Researcher: The target is single-stranded DNA-binding protein from Chlamydiota: MVALNKVMIAGRLTRKPELRKTPNGASVTDLLIALNREFTTSAGEKQQEVCFVDVVVWGRLAENCTNHLDISSPVLVEGRLQLDVWEGKEGDKRCKLRVAAERVQFLEKLDRKNSQEENDALAESYVLN

The starting antibody Fv is: VH: EVQLVQSGAEVKKPGESLKISCKGSGYTLYIYAIAWVRQMPGKGLEWMGMIFPDLDYIRYSPSFQGQVTISADKSITTAYLQWSSLKASDTAMYYCARAEPDRGLAFAYWGQGTLVTVSS VL: DIVMTQTPLSSPVTLGQPASISCRSSQSLLNNNGDYVLSWLQQRPGQPPRLLIYKADERFSGVPDRFSGSGAGTDFTLKISRVEAEDVGVYYCMQSLNQRATFGGGTKVEIK

This is the structural model for those sequences.
Amino acid sequence: MVALNKVMIAGRLTRKPELRKTPNGASVTDLLIALNREFTTSAGEKQQEVCFVDVVVWGRLAENCTNHLDISSPVLVEGRLQLDVWEGKEGDKRCKLRVAAERVQFLEKLDRKNSQEENDALAESYVLN
Amino acid sequence: EVQLVQSGAEVKKPGESLKISCKGSGYTLYIYAIAWVRQMPGKGLEWMGMIFPDLDYIRYSPSFQGQVTISADKSITTAYLQWSSLKASDTAMYYCARAEPDRGLAFAYWGQGTLVTVSS
Amino acid sequence: DIVMTQTPLSSPVTLGQPASISCRSSQSLLNNNGDYVLSWLQQRPGQPPRLLIYKADERFSGVPDRFSGSGAGTDFTLKISRVEAEDVGVYYCMQSLNQRATFGGGTKVEIK
């Protein structure tokens, strides 16, 4: 059986991530990432959509995220889709599809001395696409 | 202590233009939305639209699409609501509110309101 | 647009007694994060609205615990366990699904 489950997204955090511990002591954090997309319809109209993606991060990577990221921090996330299912307080079934991160790359605007216009342009283009 | 401070009350005549403001303080460049809400005298709340300044994204209520312009200046954390030609029916209280993505876009912080009176 | 229907329109209540406000939406308010994006707002006379409850049942910071929200799907309830004089005002439910918002018509709570 062939199976491929890979996701790559780039966007900005909507909140400061908070570190949590599981009963077994594993570190975990959640990133809520906002990303928008521009596209042109078949009728030639420019359209926008915005997406809020929940990302779960484990272990040392979670610790690094909570130590270095804040509201509006730009990130590139590589991972896989993970379906979480639970029962709400009213007994209702709930689910969400989120990204289980395998890699989180911290993106940032370069200051004057670290400016890499070509690299920044590529990274920014990648984020917007 | 997040605060939203709106510009002062306006008295206008039909046909005049108007731009009112909502200045945020106690927070910096974040991907929050600023919503505009109309309350006509003695009536309920009506969502007019909202803007996510860091995303360059604006959504209007169908009832207000084409009737007003919502904009923002991120450098001073300020959102604007603008009419090109006011009508007497635009007489109302106008609120801004900050919508919170991590709270399901609930309107957690509200401005004090701007009363706009349009009469001939 | 998602239609939000509030009942009752007016709720006169004796001080210290409970109040219950209902809000029904024309479609499910469940978002892709598994949350119901239903808020409750209070507007005291002469004041701007104030957030009480978000995500159907989460109390906002600084809101007294006599306010509670519940519900799922399309049916939601705000309860005030013991109404105080300062609770007089108009209460609105609001949905915020898909970066849009609509309000219920409001429920006036007053002391009888």
């Amino acid at each position: 059986m062939v199976a491929l489950n890979k996701v790559m997204i780039a966007g900005r955090l909507t909140r400061k991530p908070e570190l949590r511990k599981t009963p077994n002591g594993a570190s975990v954090t959640d990133l809520l990432i906002a990303l928008n997309r521009e596209f042109t319809t078949s009728a030639g109209e420019k359209q926008q959509e915005v997406c809020f993606v929940d990302v779960v991060v484990w272990g040392r990577l979670a610790e690094n995220c909570t130590n270095h990221l804040d509201i509006s921090s730009p990130v590139l996330v590589e991972g896989r889709l993970q379906l979480d299912v639970w029962e709400g307080k009213e007994g209702d079934k709930r689910c969400k599809l989120r990204v289980a991160a395998e890699r989180v790359q911290f993106l940032e605007k370069l200051d004057r001395k670290n400016s890499q216009e070509e690299n920044d342009a590529l990274a920014e283009s990648y984020v917007l696409n | 202590e997040v605060q939203l401070v709106q510009s002062g009350a306006e008295v206008k005549k039909p046909g005049e233009s108007l731009k009112i403001s909502c200045k945020g303080s106690g927070y910096t460049l974040y991907i929050y939305a600023i919503a505009w809400v109309r309350q006509m005298p003695g009536k309920g709340l009506e969502w007019m639209g909202m803007i996510f300044p860091d995303l360059d994204y604006i959504r209007y209520s169908p009832s207000f699409q084409g009737q007003v312009t919502i904009s923002a200046d991120k450098s001073i954390t300020t959102a604007y609501l603008q009419w090109s030609s006011l009508k007497a029916s635009d007489t109302a209280m106008y609120y801004c509110a900050r919508a919170e993505p991590d709270r399901g876009l609930a309107f957690a912080y509200w401005g004090q309101g701007t009363l706009v009176t349009v009469s001939s | 647009d998602i239609v939000m229907t509030q009942t009752p329109l007016s709720s006169p209540v004796t001080l210290g007694q409970p109040a219950s406000i209902s809000c029904r939406s024309s479609q499910s308010l469940l978002n892709n994060n598994g949350d119901y994006v239903l808020s409750w707002l209070q507007q005291r006379p002469g004041q701007p609205p104030r957030l009480l409850i978000y995500k159907a049942d989460e109390r906002f910071s600084g809101v007294p615990d006599r306010f509670s929200g519940s519900g799922a799907g399309t049916d939601f309830t705000l309860k005030i366990s013991r109404v105080e004089a300062e609770d007089v005002g108009v209460y609105y439910c609001m949905q915020s699904l898909n970066q849009r918002a609509t309000f219920g018509g409001g429920t006036k709570v007053e002391i009888k």

Where do they meet?

Modeller: Every structure and binding outcome here is computed, not measured. H: and L: mark the antibody's heavy and light chains, each numbered sequentially, and target residues have no prefix.

The site is mostly strands. CDR-H1 lies by the loop residues Thr14 and Ile71, CDR-H2 covers Ala34, Asn36, Gln48, Val50 and Phe52, and CDR-H3 reaches Arg15. The light chain meets Lys89, Glu90, Asp92 and Arg94, and shares Val50 and Phe52.

Researcher: Could H:p.Leu29Asp, in CDR-H1, cost the binder some grip?

Modeller: No, the predicted grip tightens, and this candidate becomes the working design. Leucine has no stable contact, while aspartate grazes Thr14, Arg15, Lys16 and Ile71. H:Tyr30 now rests against Arg15, and H:Ile31 gains a backbone hydrogen bond with Thr14 and contact with Ile71, though H:Pro101 leaves Thr14 and L:Gln99 loses its Val50 packing. The benefit may come from how the loop settles.

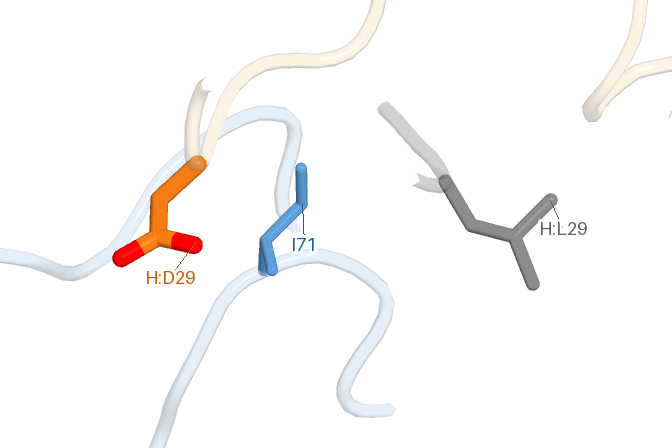
H:p.Leu29Asp near Ile71, with the old binder overlaid on the new pose, the old side chain gray, the new one orange and target residues blue. In every panel, a dashed line is a polar contact in that particular model; the text counts only contacts that most of the models share.

Researcher: True or false: H:p.Asp54Tyr with L:p.Asp57Ser makes a weaker binder.

Modeller: True, it is predicted to be far weaker, so neither stays. In the working design, H:Asp54 in CDR-H2 has a backbone hydrogen bond to Arg12, and L:Asp57 in CDR-L2 forms a salt bridge with Lys89. The candidate has no reliable placement on the target. Added bulk or lost charge pairing could be responsible, but the effects cannot be separated.

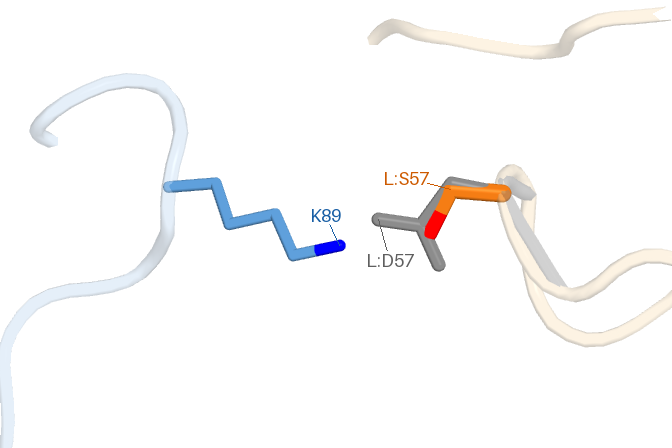
L:p.Asp57Ser beside Lys89, with the candidate overlaid on the earlier design's pose.

Researcher: Compare H:p.Tyr30Lys plus H:p.Tyr57Phe with the working design: which binds more tightly?

Modeller: The candidate, by prediction, and both substitutions carry forward. In CDR-H2, H:Phe57 lies against Gln48, Glu49 and Val50 as tyrosine does, suggesting that the hydroxyl is dispensable. H:Lys30 trades tyrosine's packing against Arg15 for glancing contact with Thr14, Arg15 and Ile71. L:Gln99 packs against Val50 instead of bonding to its backbone, H:Leu55 leaves Val50, and H:Asp102 loses a salt bridge to Arg15. These mixed changes do not explain the gain, and neither substitution earns sole credit.

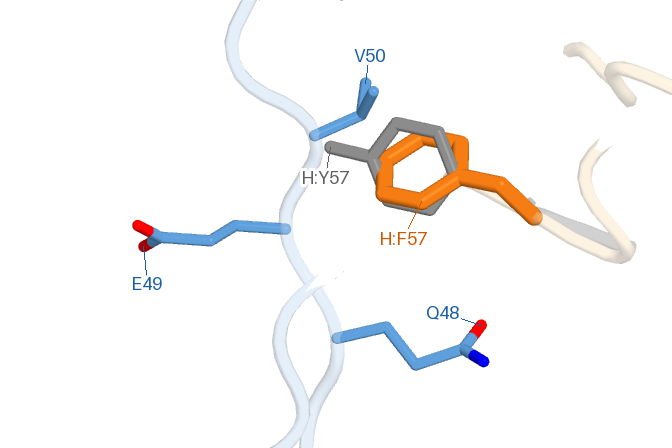
H:p.Tyr57Phe with Gln48, Glu49 and Val50.

Researcher: Is complex formation favoured or disfavoured by H:p.Asp56Ser?

Modeller: Neither; predicted binding is about the same, and aspartate stays. Both residues make a backbone hydrogen bond from CDR-H2 to Gln48, which probably depends little on the side chain.

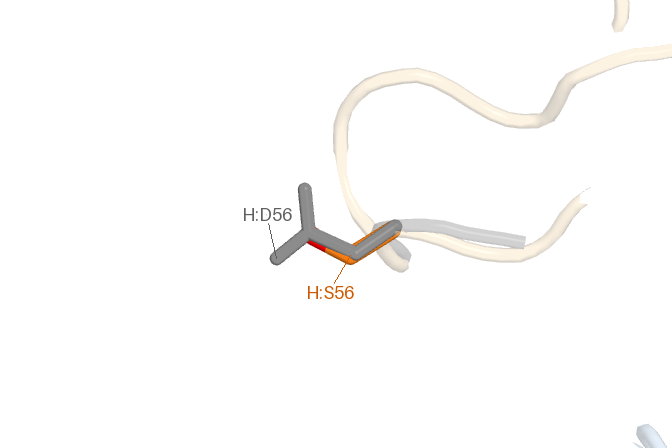
H:p.Asp56Ser, with no target residue near enough to draw.

Researcher: Could H:p.Leu55Tyr with L:p.Tyr36His loosen the binder's hold?

Modeller: Yes, the modelled hold loosens greatly, and both are dropped. H:Leu55 sits against Ala34 and Phe52 with a backbone hydrogen bond to Asn36. L:Tyr36, in CDR-L1, hydrogen-bonds to Asp92 and lies against it and Arg94. The candidate yields no trustworthy arrangement, so its contacts are unknown. Tyrosine might crowd the leucine's site, or the smaller histidine might fall short of its partners.

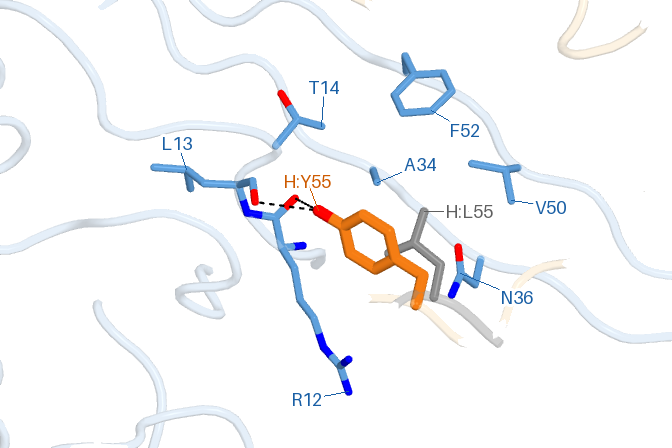
H:p.Leu55Tyr among Arg12, Leu13, Thr14, Ala34, Asn36, Val50 and Phe52.

Researcher: True or false: H:p.Leu55Phe weakens binding.

Modeller: True, predicted binding weakens, so leucine remains. Phenylalanine keeps the Ala34 contact but loses both the Phe52 packing and the backbone bond to Asn36. Hydrophobicity alone seems insufficient: a rigid, flat ring may fit these strands less well than a branched aliphatic chain.

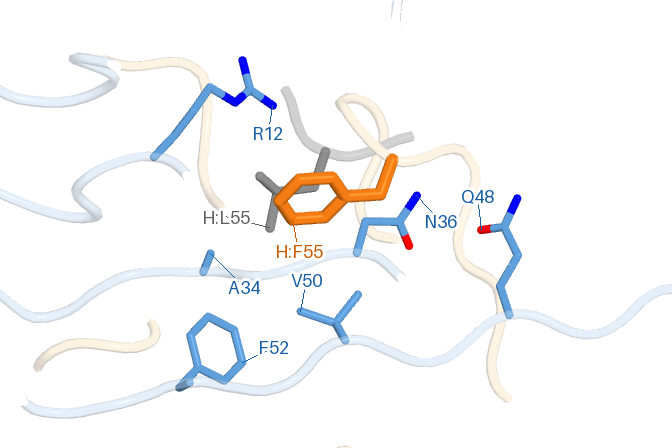
H:p.Leu55Phe with Arg12, Ala34, Asn36, Gln48, Val50 and Phe52.

Researcher: Which binds more tightly, the working design or a candidate with H:p.Lys30Thr and H:p.Asp102Pro?

Modeller: Neither; they look equivalent in the predictions, and the pair is not kept. Threonine replaces lysine's faint contacts with a hydrogen bond to the Thr14 backbone. In CDR-H3, proline rests against Arg15, whereas aspartate only brushes Arg15 and Leu32. From this pair alone, the substitutions could each be neutral or could cancel.

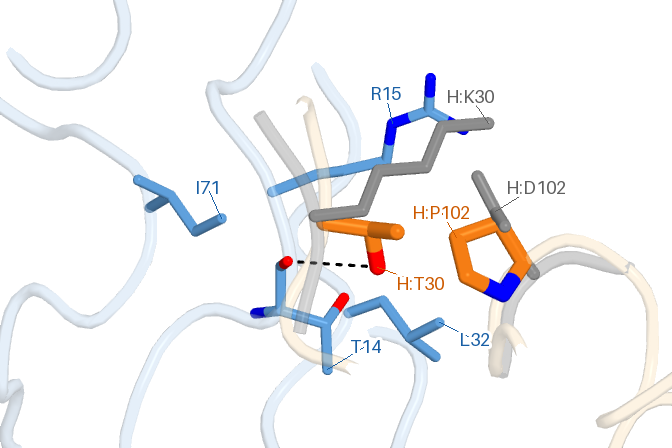
H:p.Lys30Thr and H:p.Asp102Pro with Thr14, Arg15, Leu32 and Ile71.

Researcher: Does H:p.Asp29Asn with L:p.Gly34Asn favour or disfavour the complex?

Modeller: The computed complex is disfavoured, so the working design stands. H:Asn29 skims the same residues as aspartate. L:Asn34 keeps glycine's backbone bond to Arg94 and adds packing against Trp86, Arg94 and Lys96, while L:Asn32 gains a bond to the Phe52 backbone. However, L:Asn33 leaves Lys96, and hydrogen bonds from L:Tyr36 to Asp92 and L:Gly71 to Glu90 disappear. Replacing glycine may displace its CDR-L1 neighbours, though the heavy-chain substitution could contribute too.

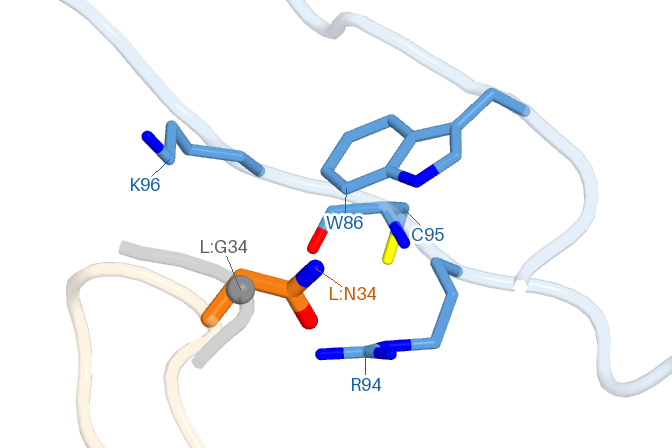
L:p.Gly34Asn with Trp86, Arg94, Cys95 and Lys96.

Researcher: Could H:p.Asp29Lys cost the binder some grip?

Modeller: No, the expected grip stays much as before, and aspartate is retained. Lysine leans on Ile71 in place of aspartate's light contacts around Arg15. Since reversing the charge is tolerated, attraction to Arg15 and Lys16 is unlikely to be the whole reason aspartate outperforms leucine.

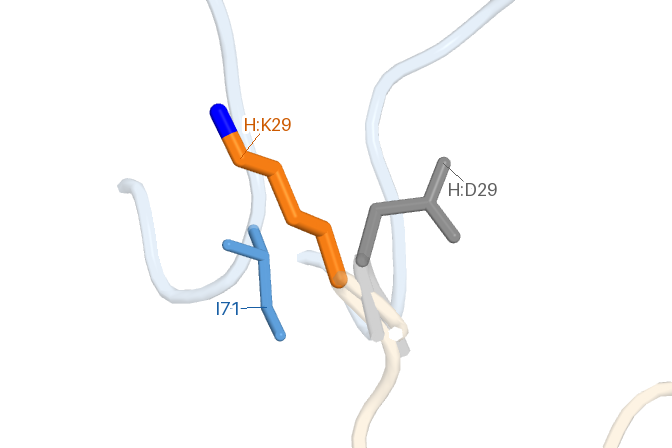
H:p.Asp29Lys beside Ile71.

Researcher: True or false: H:p.Leu55Val makes a weaker binder.

Modeller: True, and the predicted loss is large, so leucine stays. Valine preserves the backbone bond to Asn36 but loses the packing against both Ala34 and Phe52. It is shorter and branches nearer the backbone, so it probably cannot span that hydrophobic patch. Taken with phenylalanine, this suggests that both reach and shape matter.

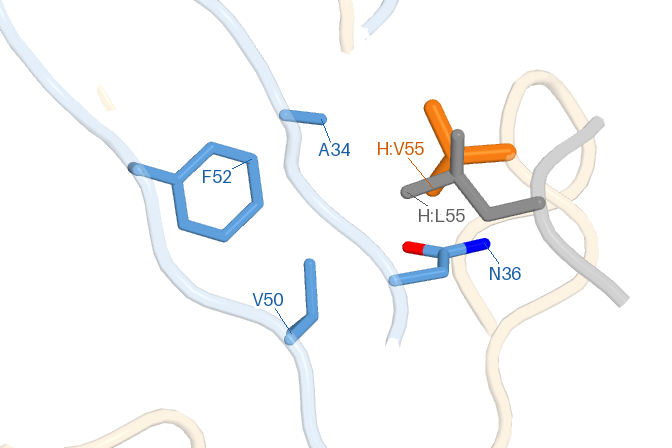
H:p.Leu55Val with Ala34, Asn36, Val50 and Phe52.

Researcher: Compare L:p.Tyr36Trp with the working design: which holds the target more tightly?

Modeller: Neither; their modelled binding is comparable, and tyrosine remains. Tryptophan still hydrogen-bonds to Asp92 and rests against it, although its packing with Arg94 goes, as does that of L:Asn33 with Lys96. Both side chains are large aromatics with a hydrogen-bond donor, which may be what suits this position.

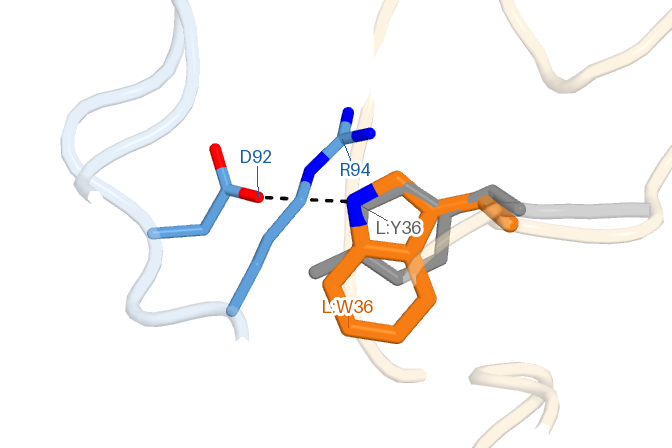
L:p.Tyr36Trp with Asp92 and Arg94.

Researcher: Is complex formation favoured or disfavoured by H:p.Lys30Asp with H:p.Asp102Ser?

Modeller: Neither; it is predicted to be essentially unaffected, and the pair is set aside. H:Asp30 packs against Arg15 and forms a salt bridge with it, while H:Ser102 hydrogen-bonds to the same arginine. The residues they replace only graze it. Exposed polar contacts compete with water, which may explain why these bring no clear gain.

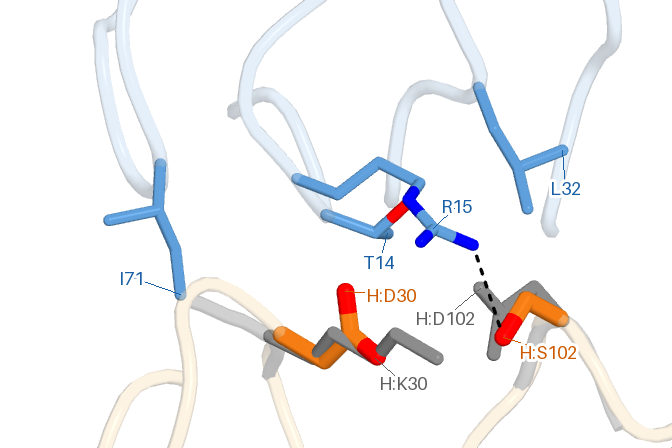
H:p.Lys30Asp and H:p.Asp102Ser with Thr14, Arg15, Leu32 and Ile71.

Researcher: Could H:p.Phe57His with H:p.Ile58Thr loosen the grip?

Modeller: No, the computed grip is about the same, and the working design is unchanged. Histidine covers Gln48, Glu49 and Val50 as phenylalanine does, so this stretch seems to accept different flat rings. Next door, threonine loses isoleucine's slight touch on Gln48. H:Asp54 gains a backbone bond to Arg12, and L:Gln99 bonds to the Val50 backbone, without net benefit.

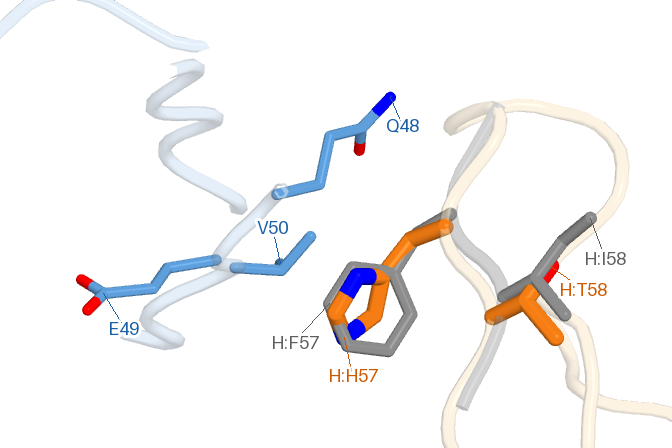
H:p.Phe57His and H:p.Ile58Thr with Gln48, Glu49 and Val50.

Researcher: True or false: H:p.Lys30Thr alone makes a weaker binder.

Modeller: False, it is predicted to bind more strongly, and it is kept. Threonine again exchanges lysine's glancing contacts for a hydrogen bond to the Thr14 backbone, and this time H:Asp102 gains a salt bridge with Arg15. The short side chain may seat the loop more closely. The earlier pairing with H:p.Asp102Pro shows no gain, so proline, which cannot form that bridge, appears to cancel threonine's benefit.

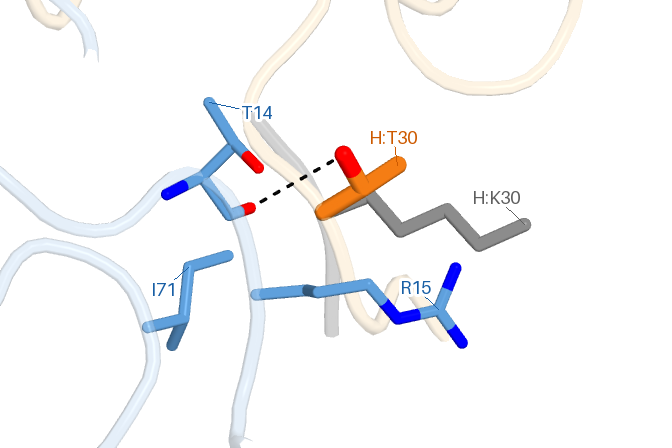
H:p.Lys30Thr with Thr14, Arg15 and Ile71.

Researcher: Which design is best overall?

Modeller: The one carrying H:p.Leu29Asp, H:p.Tyr30Thr and H:p.Tyr57Phe relative to the start. Its predicted binding is far better than the starting design's, with moderate confidence in the modelled interface, where H:Asp29 also forms a salt bridge with Arg15.

Its sequence is: VH: EVQLVQSGAEVKKPGESLKISCKGSGYTDTIYAIAWVRQMPGKGLEWMGMIFPDLDFIRYSPSFQGQVTISADKSITTAYLQWSSLKASDTAMYYCARAEPDRGLAFAYWGQGTLVTVSS VL: DIVMTQTPLSSPVTLGQPASISCRSSQSLLNNNGDYVLSWLQQRPGQPPRLLIYKADERFSGVPDRFSGSGAGTDFTLKISRVEAEDVGVYYCMQSLNQRATFGGGTKVEIK

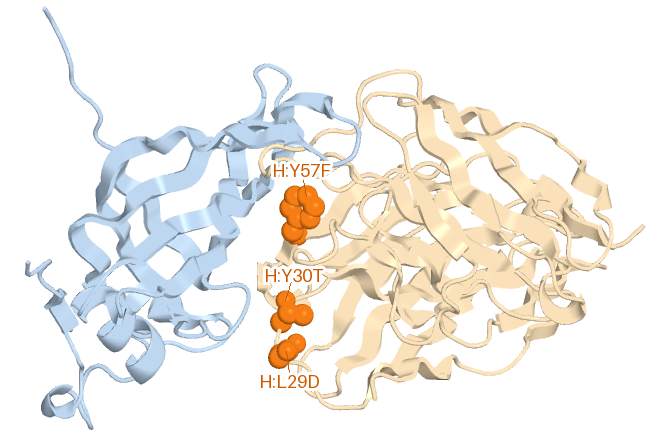
The whole final complex, with the target pale blue, the binder pale orange and side chains that differ from the start as orange spheres.

Researcher: What does this target want from a binder?

Modeller: The predictions favour leucine at H:55 against the patch around Ala34; valine and phenylalanine are best avoided, and tyrosine is suspect. They favour a flat ring at H:57 along Gln48 to Val50. At the Thr14 and Arg15 loop, they prefer threonine at H:30 for its hydrogen bond, supported by H:Ile31 and by aspartate rather than proline at H:102. Either aspartate or lysine suits H:29, and H:56 tolerates serine.

On the light chain, they favour tyrosine or tryptophan at L:36, bonding to Asp92. Keeping L:Gly34 by Arg94, L:Asp57 by Lys89 and the heavy chain's H:Asp54 looks prudent, though that evidence comes only from paired substitutions. Extra contacts do not reliably improve predicted binding, so avoid adding bulk at the expense of existing packing and hydrogen bonds.